# Tuning a nanobody against a DUF3343 protein

The target was a DUF3343 domain-containing protein from Eubacteriales.

Target sequence: MAEETHTRRNFLRRDRENRCFMTFPNTTEAIKMEACCHAAGLPGRLVPVPGEITAGCGLAWMAERSWREEMEKLAENSRVIYEAVYEN

Starting nanobody, numbered sequentially along the chain: QVQLVESGGGLVQAGDSLRLSCAASGLPLSNYLPGWFRQAPGREREFVASISAAGVVIYGTDSVKGRFAISRDNAKNTMYLQMNSLKPEDTAVYYCAARPARPEGSSERYWGQGTQVTVSS

A model of the two together, with the target as the first chain:
């Protein structure tokens, strides 16, 4: 396999590993977080919880790791109940 | 071409107020999520506040919430941070930042050069 192709795969893996996931006790809180993020202009989306993470509901809010602090503060400011934030 | 320029920092005493300004050029703040960050010597940069185009504010800590107020003036392409009841713990270099809100992919922030705020007891 070509060196250039291998480097491009590693770059894409780094992008995926540059994510964080906020988990929730139930779907209501996950949907609430999505609405709050949209109103606040925070990028991200709801995704299925990655298989290695244990969560109360099957949806997590995913965004780039660089948004982690804003996500946590928005949830706290908006009284969204979340369990944890994981980085990969 | 893109520039964010902070102003309004200085040396003040505990309990005083300061107003920081961030003037943007080369990008319309209406298309970005502008905000303020700060960094004290030897500490990691911390998020202070941001304001969306819809006016939704996110605060970094409860101690900032209620003391600091962020606002924007899209016509002047400028963002402000009103800092009241300043404490020595607020001493830091304050940076304005703007980042495009994108649903996917990498999100790059544009940073200002910073303005020093020093609060003496």
């Amino acid at each position: 396999m070509a060196e250039e192709t291998h480097t491009r795969r590693n770059f894409l893996r780094r992008d995926r590993e540059n994510r964080c996931f906020m988990t929730f006790p139930n779907t209501t809180e996950a949907i609430k977080m999505e609405a709050c993020c949209h109103a606040a202009g925070l990028p991200g989306r709801l995704v299925p919880v990655p298989g290695e993470i244990t969560a109360g509901c099957g949806l997590a809010w995913m965004a780039e790791r660089s948004w982690r602090e804003e996500m946590e503060k928005l949830a706290e400011n908006s009284r969204v109940i979340y369990e944890a934030v994981y980085e990969n | 071409q893109v520039q964010l320029v902070e102003s309004g920092g200085g040396l003040v005493q505990a309990g005083d107020s300061l107003r920081l300004s961030c003037a943007a050029s080369g990008l319309p703040l209406s298309n970005y999520l502008p905000g303020w960050f700060r960094q004290a010597p030897g500490r990691e940069r911390e998020f202070v506040a941001s304001i969306s185009a819809a006016g939704v504010v996110i605060y970094g800590t409860d101690s900032v919430k209620g003391r600091f107020a962020i606002s924007r003036d899209n016509a002047k392409n400028t963002m402000y941070l009103q800092m009241n009841s300043l404490k020595p713990e607020d001493t830091a270099v304050y940076y304005c930042a703007a980042r495009p809100a994108r649903p996917e992919g990498s999100s790059e922030r544009y940073w200002g050069q910073g303005t020093q705020v020093t609060v003496s007891s």

All structures and outcomes here were computed predictions about the interface, not measurements.

## Step 1: A53P

The replacement A53P, in the binder's CDR2, was predicted to be deleterious. A53 had no consistent contact with the target, and the proline variant could not be placed with confidence, so the contacts did not explain the result. The starting sequence remained the working design.

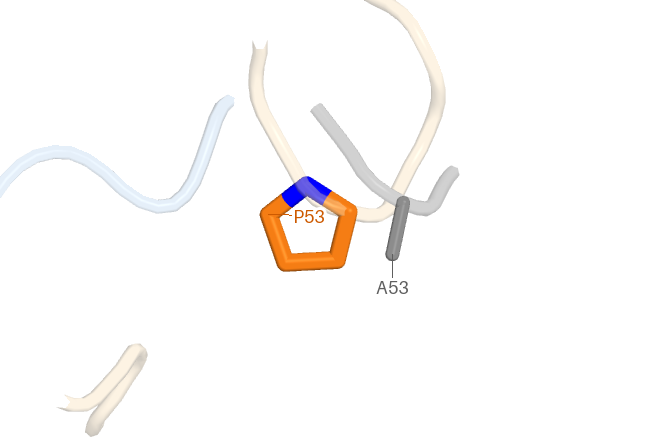
A53P, with the old side chain gray and the new one orange; target residues, blue in close-ups, are too distant to appear here. Dashes in these pictures mark polar contacts in a single prediction; the discussion ignores those that don't recur across predictions.

## Step 2: I58K, Y59H and P100S

Combining I58K and Y59H in CDR2 with P100S in CDR3 was expected to hurt. I58 had packed against target A40, L42, K73 and L74, the Y59 backbone had hydrogen-bonded to target N77, and P100 had only grazed target W67. No reliable pose emerged afterward. A charged lysine plausibly suited the largely nonpolar patch poorly, though its effect was not isolated.

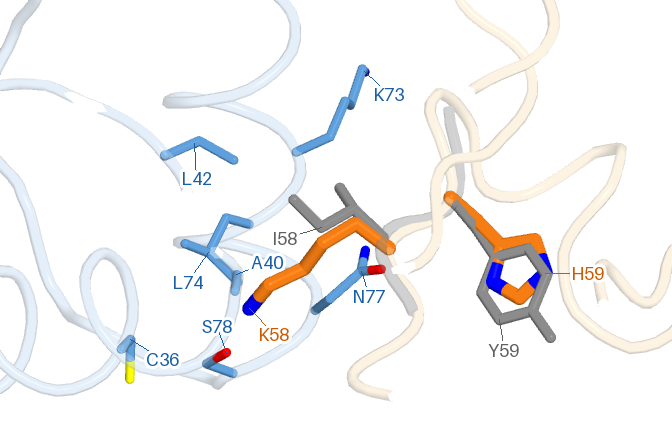
I58K and Y59H laid onto the earlier pose, with target C36, A40, L42, K73, L74, N77 and S78.

## Step 3: I58A

On its own, I58A was predicted to be harmful. The variant's position on the target was uncertain, but alanine was probably too short to fill the space among target A40, L42, K73 and L74. Together with step 2, this suggested that the site favored nonpolar bulk.

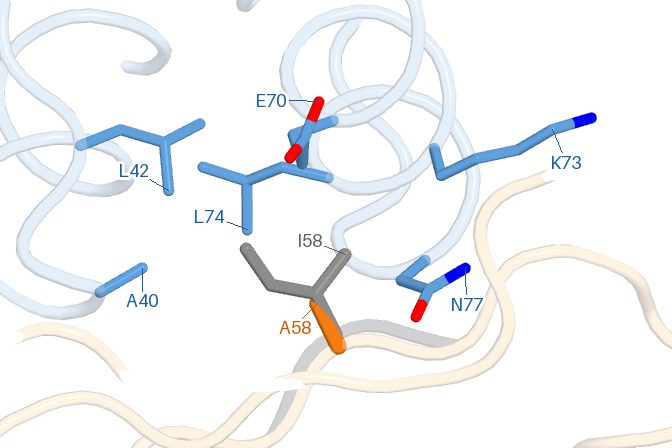
I58A laid onto the earlier pose, among target A40, L42, E70, K73, L74 and N77.

## Step 4: R99V and R109I

The CDR3 pair R99V and R109I was predicted to be deleterious. Both arginines had formed salt bridges with target E70 and hydrogen bonds with target S66, and R99 had also rested against target W67. Valine and isoleucine offered neither charge nor side-chain hydrogen bonds, a likely reason why no convincing complex was modelled.

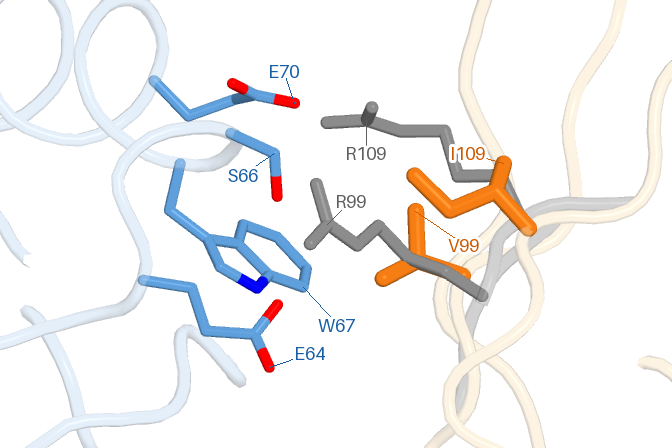
R99V and R109I laid onto the earlier pose, with target E64, S66, W67 and E70.

## Step 5: Y59G

Y59G, in CDR2, was expected to hurt. Y59 had bonded to target N77 through its backbone, which glycine could in principle also do, yet the variant had no dependable pose. The tyrosine side chain may have helped hold this stretch of the binder in shape.

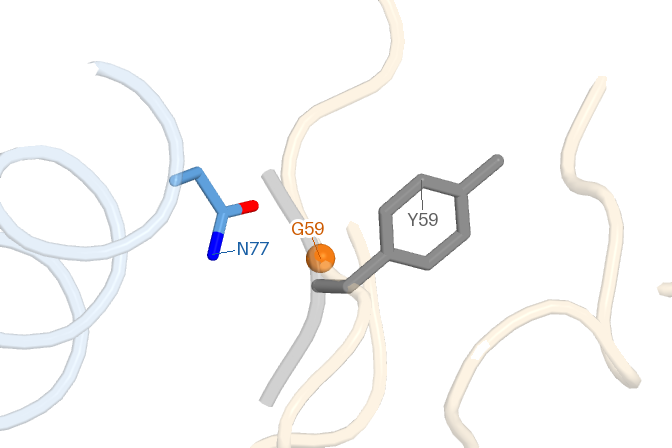
Y59G laid onto the earlier pose, beside target N77.

## Step 6: R99K, R102I and P103S

Together, the CDR3 replacements R99K, R102I and P103S were predicted to be strongly beneficial. K99 kept the hydrogen bond to target S66 and the packing on W67, but its salt bridge went to target E64 instead of E70. Binder positions 102 and 103 only brushed target P43 before and after.

Keeping a positive charge at 99 plausibly suited this acidic surface, but no single replacement could be credited. All three entered the working design.

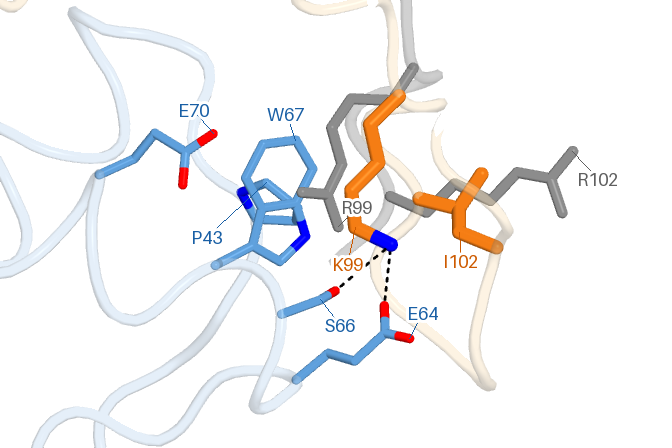
R99K and R102I, with target P43, E64, S66, W67 and E70.

## Step 7: S52T

In CDR2, S52T was predicted to be very harmful. S52 had sat against target A40, and the threonine variant could not be positioned reliably. Its extra methyl group, branching close to the backbone, may have crowded a close fit.

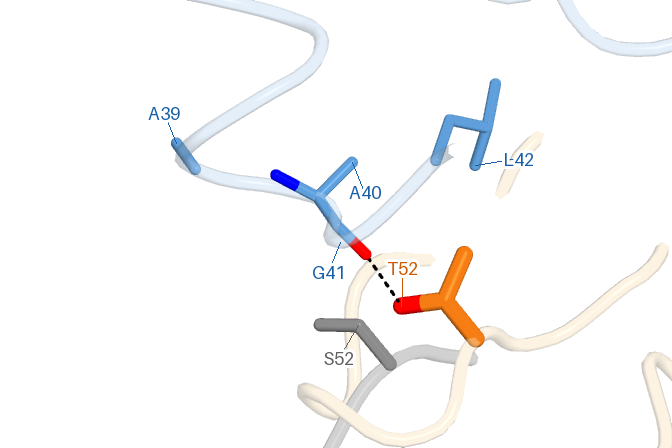
S52T, near target A39, A40, G41 and L42.

## Step 8: A53P

A53P, tried again on the current working design, was expected to help greatly. Where alanine had made no lasting contact, proline packed against target G41 and W67, and the pose shifted. Binder S52 and A54 gained hydrogen bonds to the backbone of target A40, and framework R45 gained a salt bridge with target E69. In exchange, binder V56 left target A39, and binder I58 left target A40 and L42.

P53 was carried forward. Only the CDR3 replacements distinguished this step from step 1, so the predicted value of a residue in one loop depended on the sequence of another.

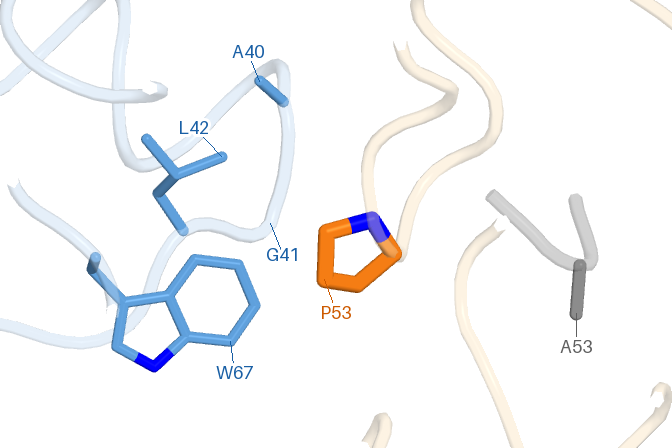
A53P, with the old binder laid onto the new pose and target A40, G41, L42 and W67 drawn.

## Step 9: S107N

The CDR3 replacement S107N was predicted to be neutral. Serine had lightly touched target E64 and S66, whereas asparagine hydrogen-bonded to E64. That bond may have merely replaced bonds to water. The working design kept S107.

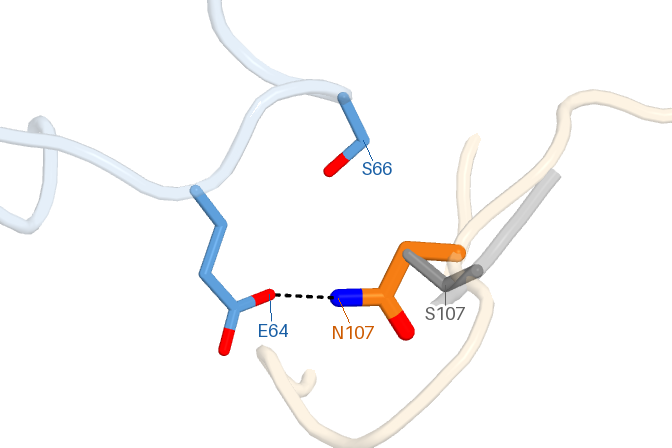
S107N, beside target E64 and S66.

## Step 10: S52L, P53R and S103G

S52L and P53R in CDR2, with S103G in CDR3, were predicted to be deleterious. L52 packed more widely, on target A40, L42, E70 and L74, but lacked serine's hydrogen bond. R53 made a backbone bond with target A40 and still met G41, but no longer packed on W67, while binder G103 stayed marginal.

The binder also lost polar links from R45, K99 and G105 to target E69, S66 and N18, respectively. The added packing apparently did not repay the losses.

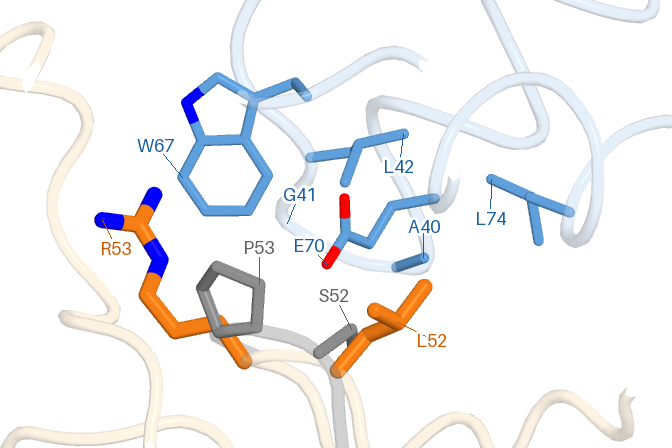
S52L and P53R, with target A40, G41, L42, W67, E70 and L74.

## Step 11: S103E

S103E, in CDR3, was predicted to be harmless, but brought no gain and was not kept. The residue stayed at the fringe, grazing target P43 instead of E64. Binder R45 lost its salt bridge with target E69 and binder G105 its backbone bond to target N18, which suggested that neither link was essential.

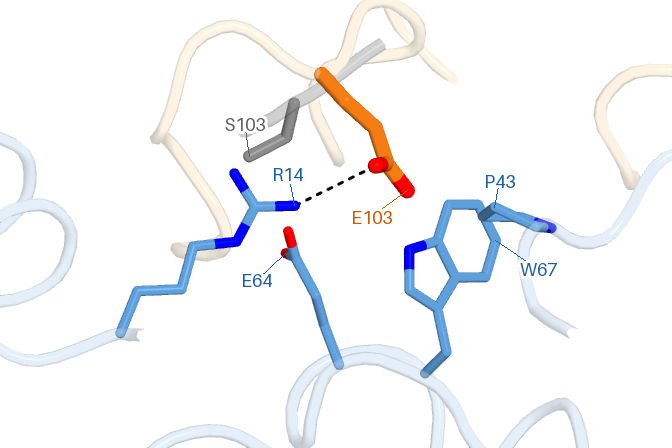
S103E, with the old binder laid onto the new pose and target R14, P43, E64 and W67 drawn.

## Step 12: S52G, P100I and S107G

Making S52G in CDR2 alongside P100I and S107G in CDR3 was expected to hurt badly. G52 lost the hydrogen bond and nearly all contact with target A40, while binder positions 100 and 107 remained peripheral. The binder shifted, gaining contacts with target A39, L42 and K73 but pulling its P53 off target G41 and W67. Losing the S52 hydroxyl may have loosened CDR2, although the other replacements could have contributed.

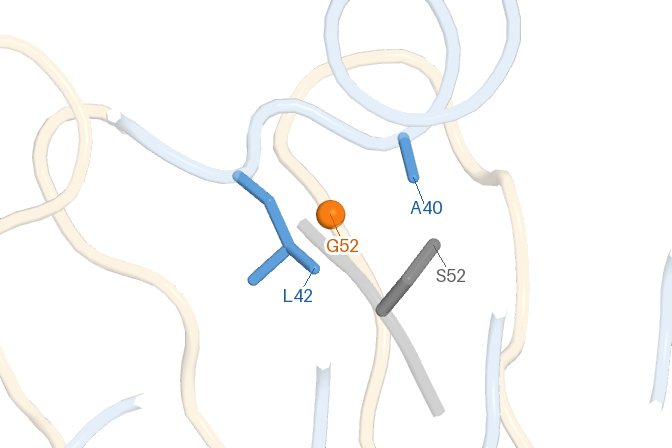
S52G, beside target A40 and L42.

## Step 13: L33M and E104L

L33M in CDR1, paired with E104L in CDR3, was predicted to be harmful. M33 kept leucine's packing on target W67 and also reached E70, while L104 lost glutamate's faint contact with target E64. Binder G60 gained a backbone bond to target K73, but binder P53 and I58 came away from target W67 and E70, respectively. The longer methionine may have competed with them for that surface.

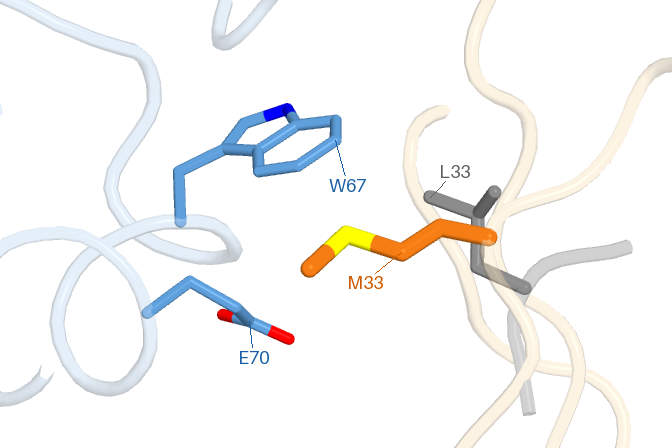
L33M, with target W67 and E70.

## Step 14: A54T, P100E and E104Y

The set of A54T in CDR2 and P100E and E104Y in CDR3 was predicted to be strongly deleterious. A54 had bonded backbone to backbone with target A40; T54 hydrogen-bonded to the target backbone at A39 and A40. E100 scarcely reached target W67, and Y104 made no steady contact.

Despite new contacts with target E70 and K73, binder P53 lost its packing on target G41 and W67. Threonine's bulk may have displaced the loop, or E100 may have been repelled by the acidic surface.

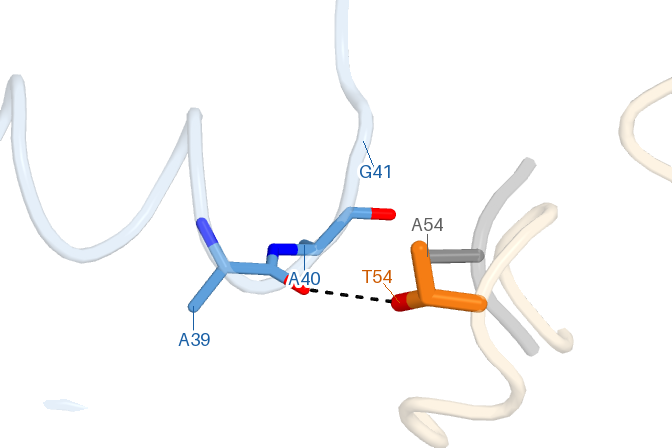
A54T, near target A39, A40 and G41.

## Step 15: S50R and S52V

Within CDR2, S50R with S52V was expected to hurt severely. S50 had only skimmed target E70, while S52 had packed on target A40 and bonded to its backbone. The variant gave no trustworthy pose. Valine lacked the hydroxyl and was branched like the threonine of step 7, and the long arginine may have added crowding.

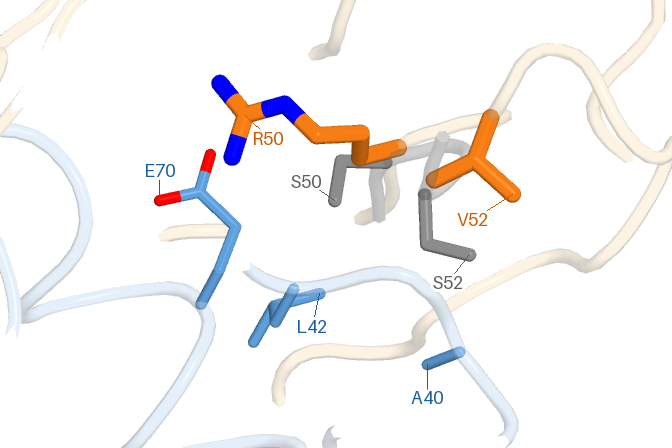
S52V and S50R laid onto the earlier pose, with target A40, L42 and E70.

## Step 16: A54S

A54S alone was predicted to be very harmful. A54 had packed against target A40 and shared a backbone hydrogen bond with it, whereas the serine variant's placement was uncertain. Read with step 14, this suggested that the CDR2 turn favored a small nonpolar side chain here.

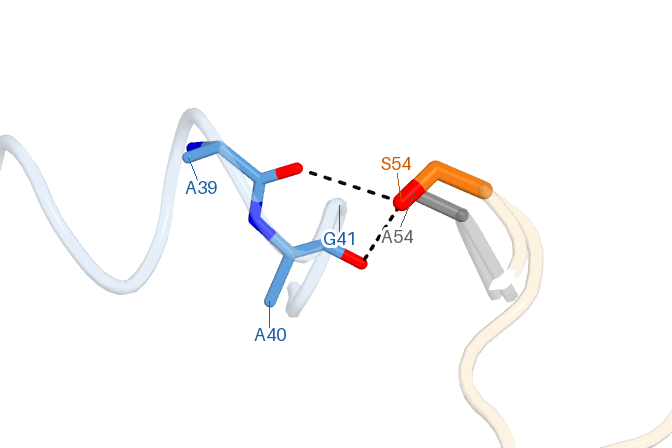
A54S, near target A39, A40 and G41.

## Step 17: Y59S

The CDR2 replacement Y59S was predicted to be highly deleterious. The backbone bond to target N77 survived, but the binder moved. Its R109 gained a bond to the backbone of target S66, while its P53 left target G41 and W67 and its R45 left target E69. As in step 5, the tyrosine seemed to matter indirectly, perhaps by supporting CDR2.

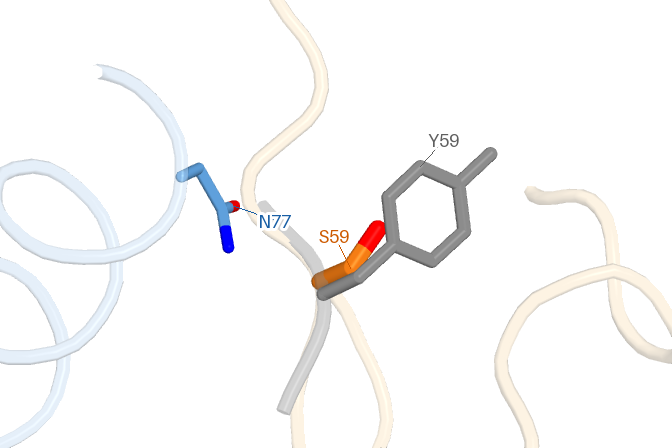
Y59S, beside target N77.

## Step 18: V57T and S106P

V57T in CDR2 together with S106P in CDR3 was predicted to be beneficial. Position 57 only grazed target N77 either way. S106 had hardly reached target N18, whereas P106 packed against target E64, and binder S107 gained a backbone bond to target S66 and packing on W67. Hydrogen bonds from binder K99 to target S66 and from binder G105 to target N18 were lost, though K99 bonded to the S66 backbone in the resulting complex.

Proline may have stiffened CDR3 in a useful shape, but its effect was not separated from that of V57T. Both replacements were kept.

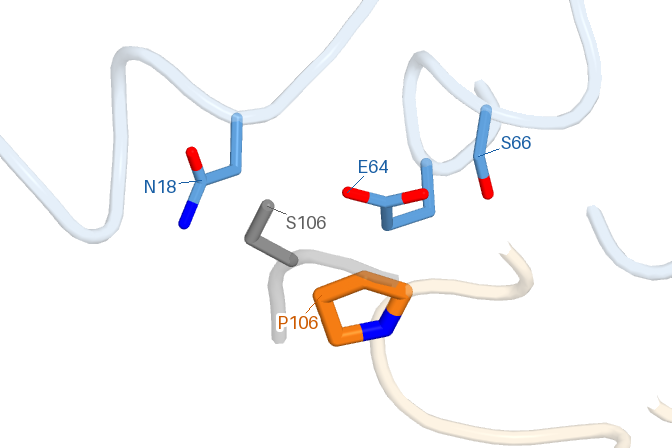
S106P, with target N18, E64 and S66.

## The final design

The best design carried A53P, V57T, R99K, R102I, P103S and S106P. It was predicted to be far better than the start, with a confidently modelled interface.

Final sequence: QVQLVESGGGLVQAGDSLRLSCAASGLPLSNYLPGWFRQAPGREREFVASISPAGVTIYGTDSVKGRFAISRDNAKNTMYLQMNSLKPEDTAVYYCAAKPAISEGPSERYWGQGTQVTVSS

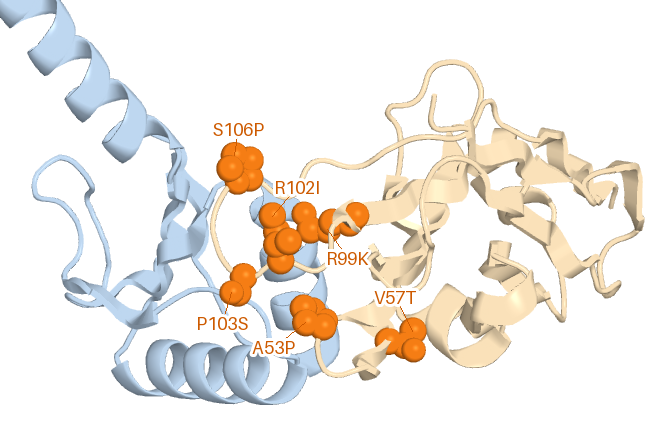
The whole final complex, with the target pale blue, the binder pale orange and side chains that differ from the start as orange spheres.

## What this target wanted from a binder

The predictions favored a compact CDR2 turn against target A40, G41 and W67: serine at 52 to bond to the target backbone, proline at 53 to pack, and alanine at 54 for a close fit. That proline helped only after CDR3 had changed, and several harmful steps dislodged it. Farther along, they favored nonpolar bulk at binder position 58, against target K73 and L74, and tyrosine at 59, even though its bond to target N77 used the backbone.

In CDR3, the predictions favored positive side chains, K99 and R109, facing the acidic target surface around E69 and E70, and proline at 106, introduced with T57, against target E64. Binder L33 covered target W67, while framework F37 and F47 packed on target E69 and K73, and framework R45 and D62 formed salt bridges with target E69 and R79.

The single replacements to avoid were threonine at 52, serine at 54, alanine at 58, and glycine or serine at 59. Combinations that replaced S52, put a charge at 58, or made 99 and 109 nonpolar were also disfavored. Extra contacts were not expected to help when they came at the cost of P53's packing on target W67.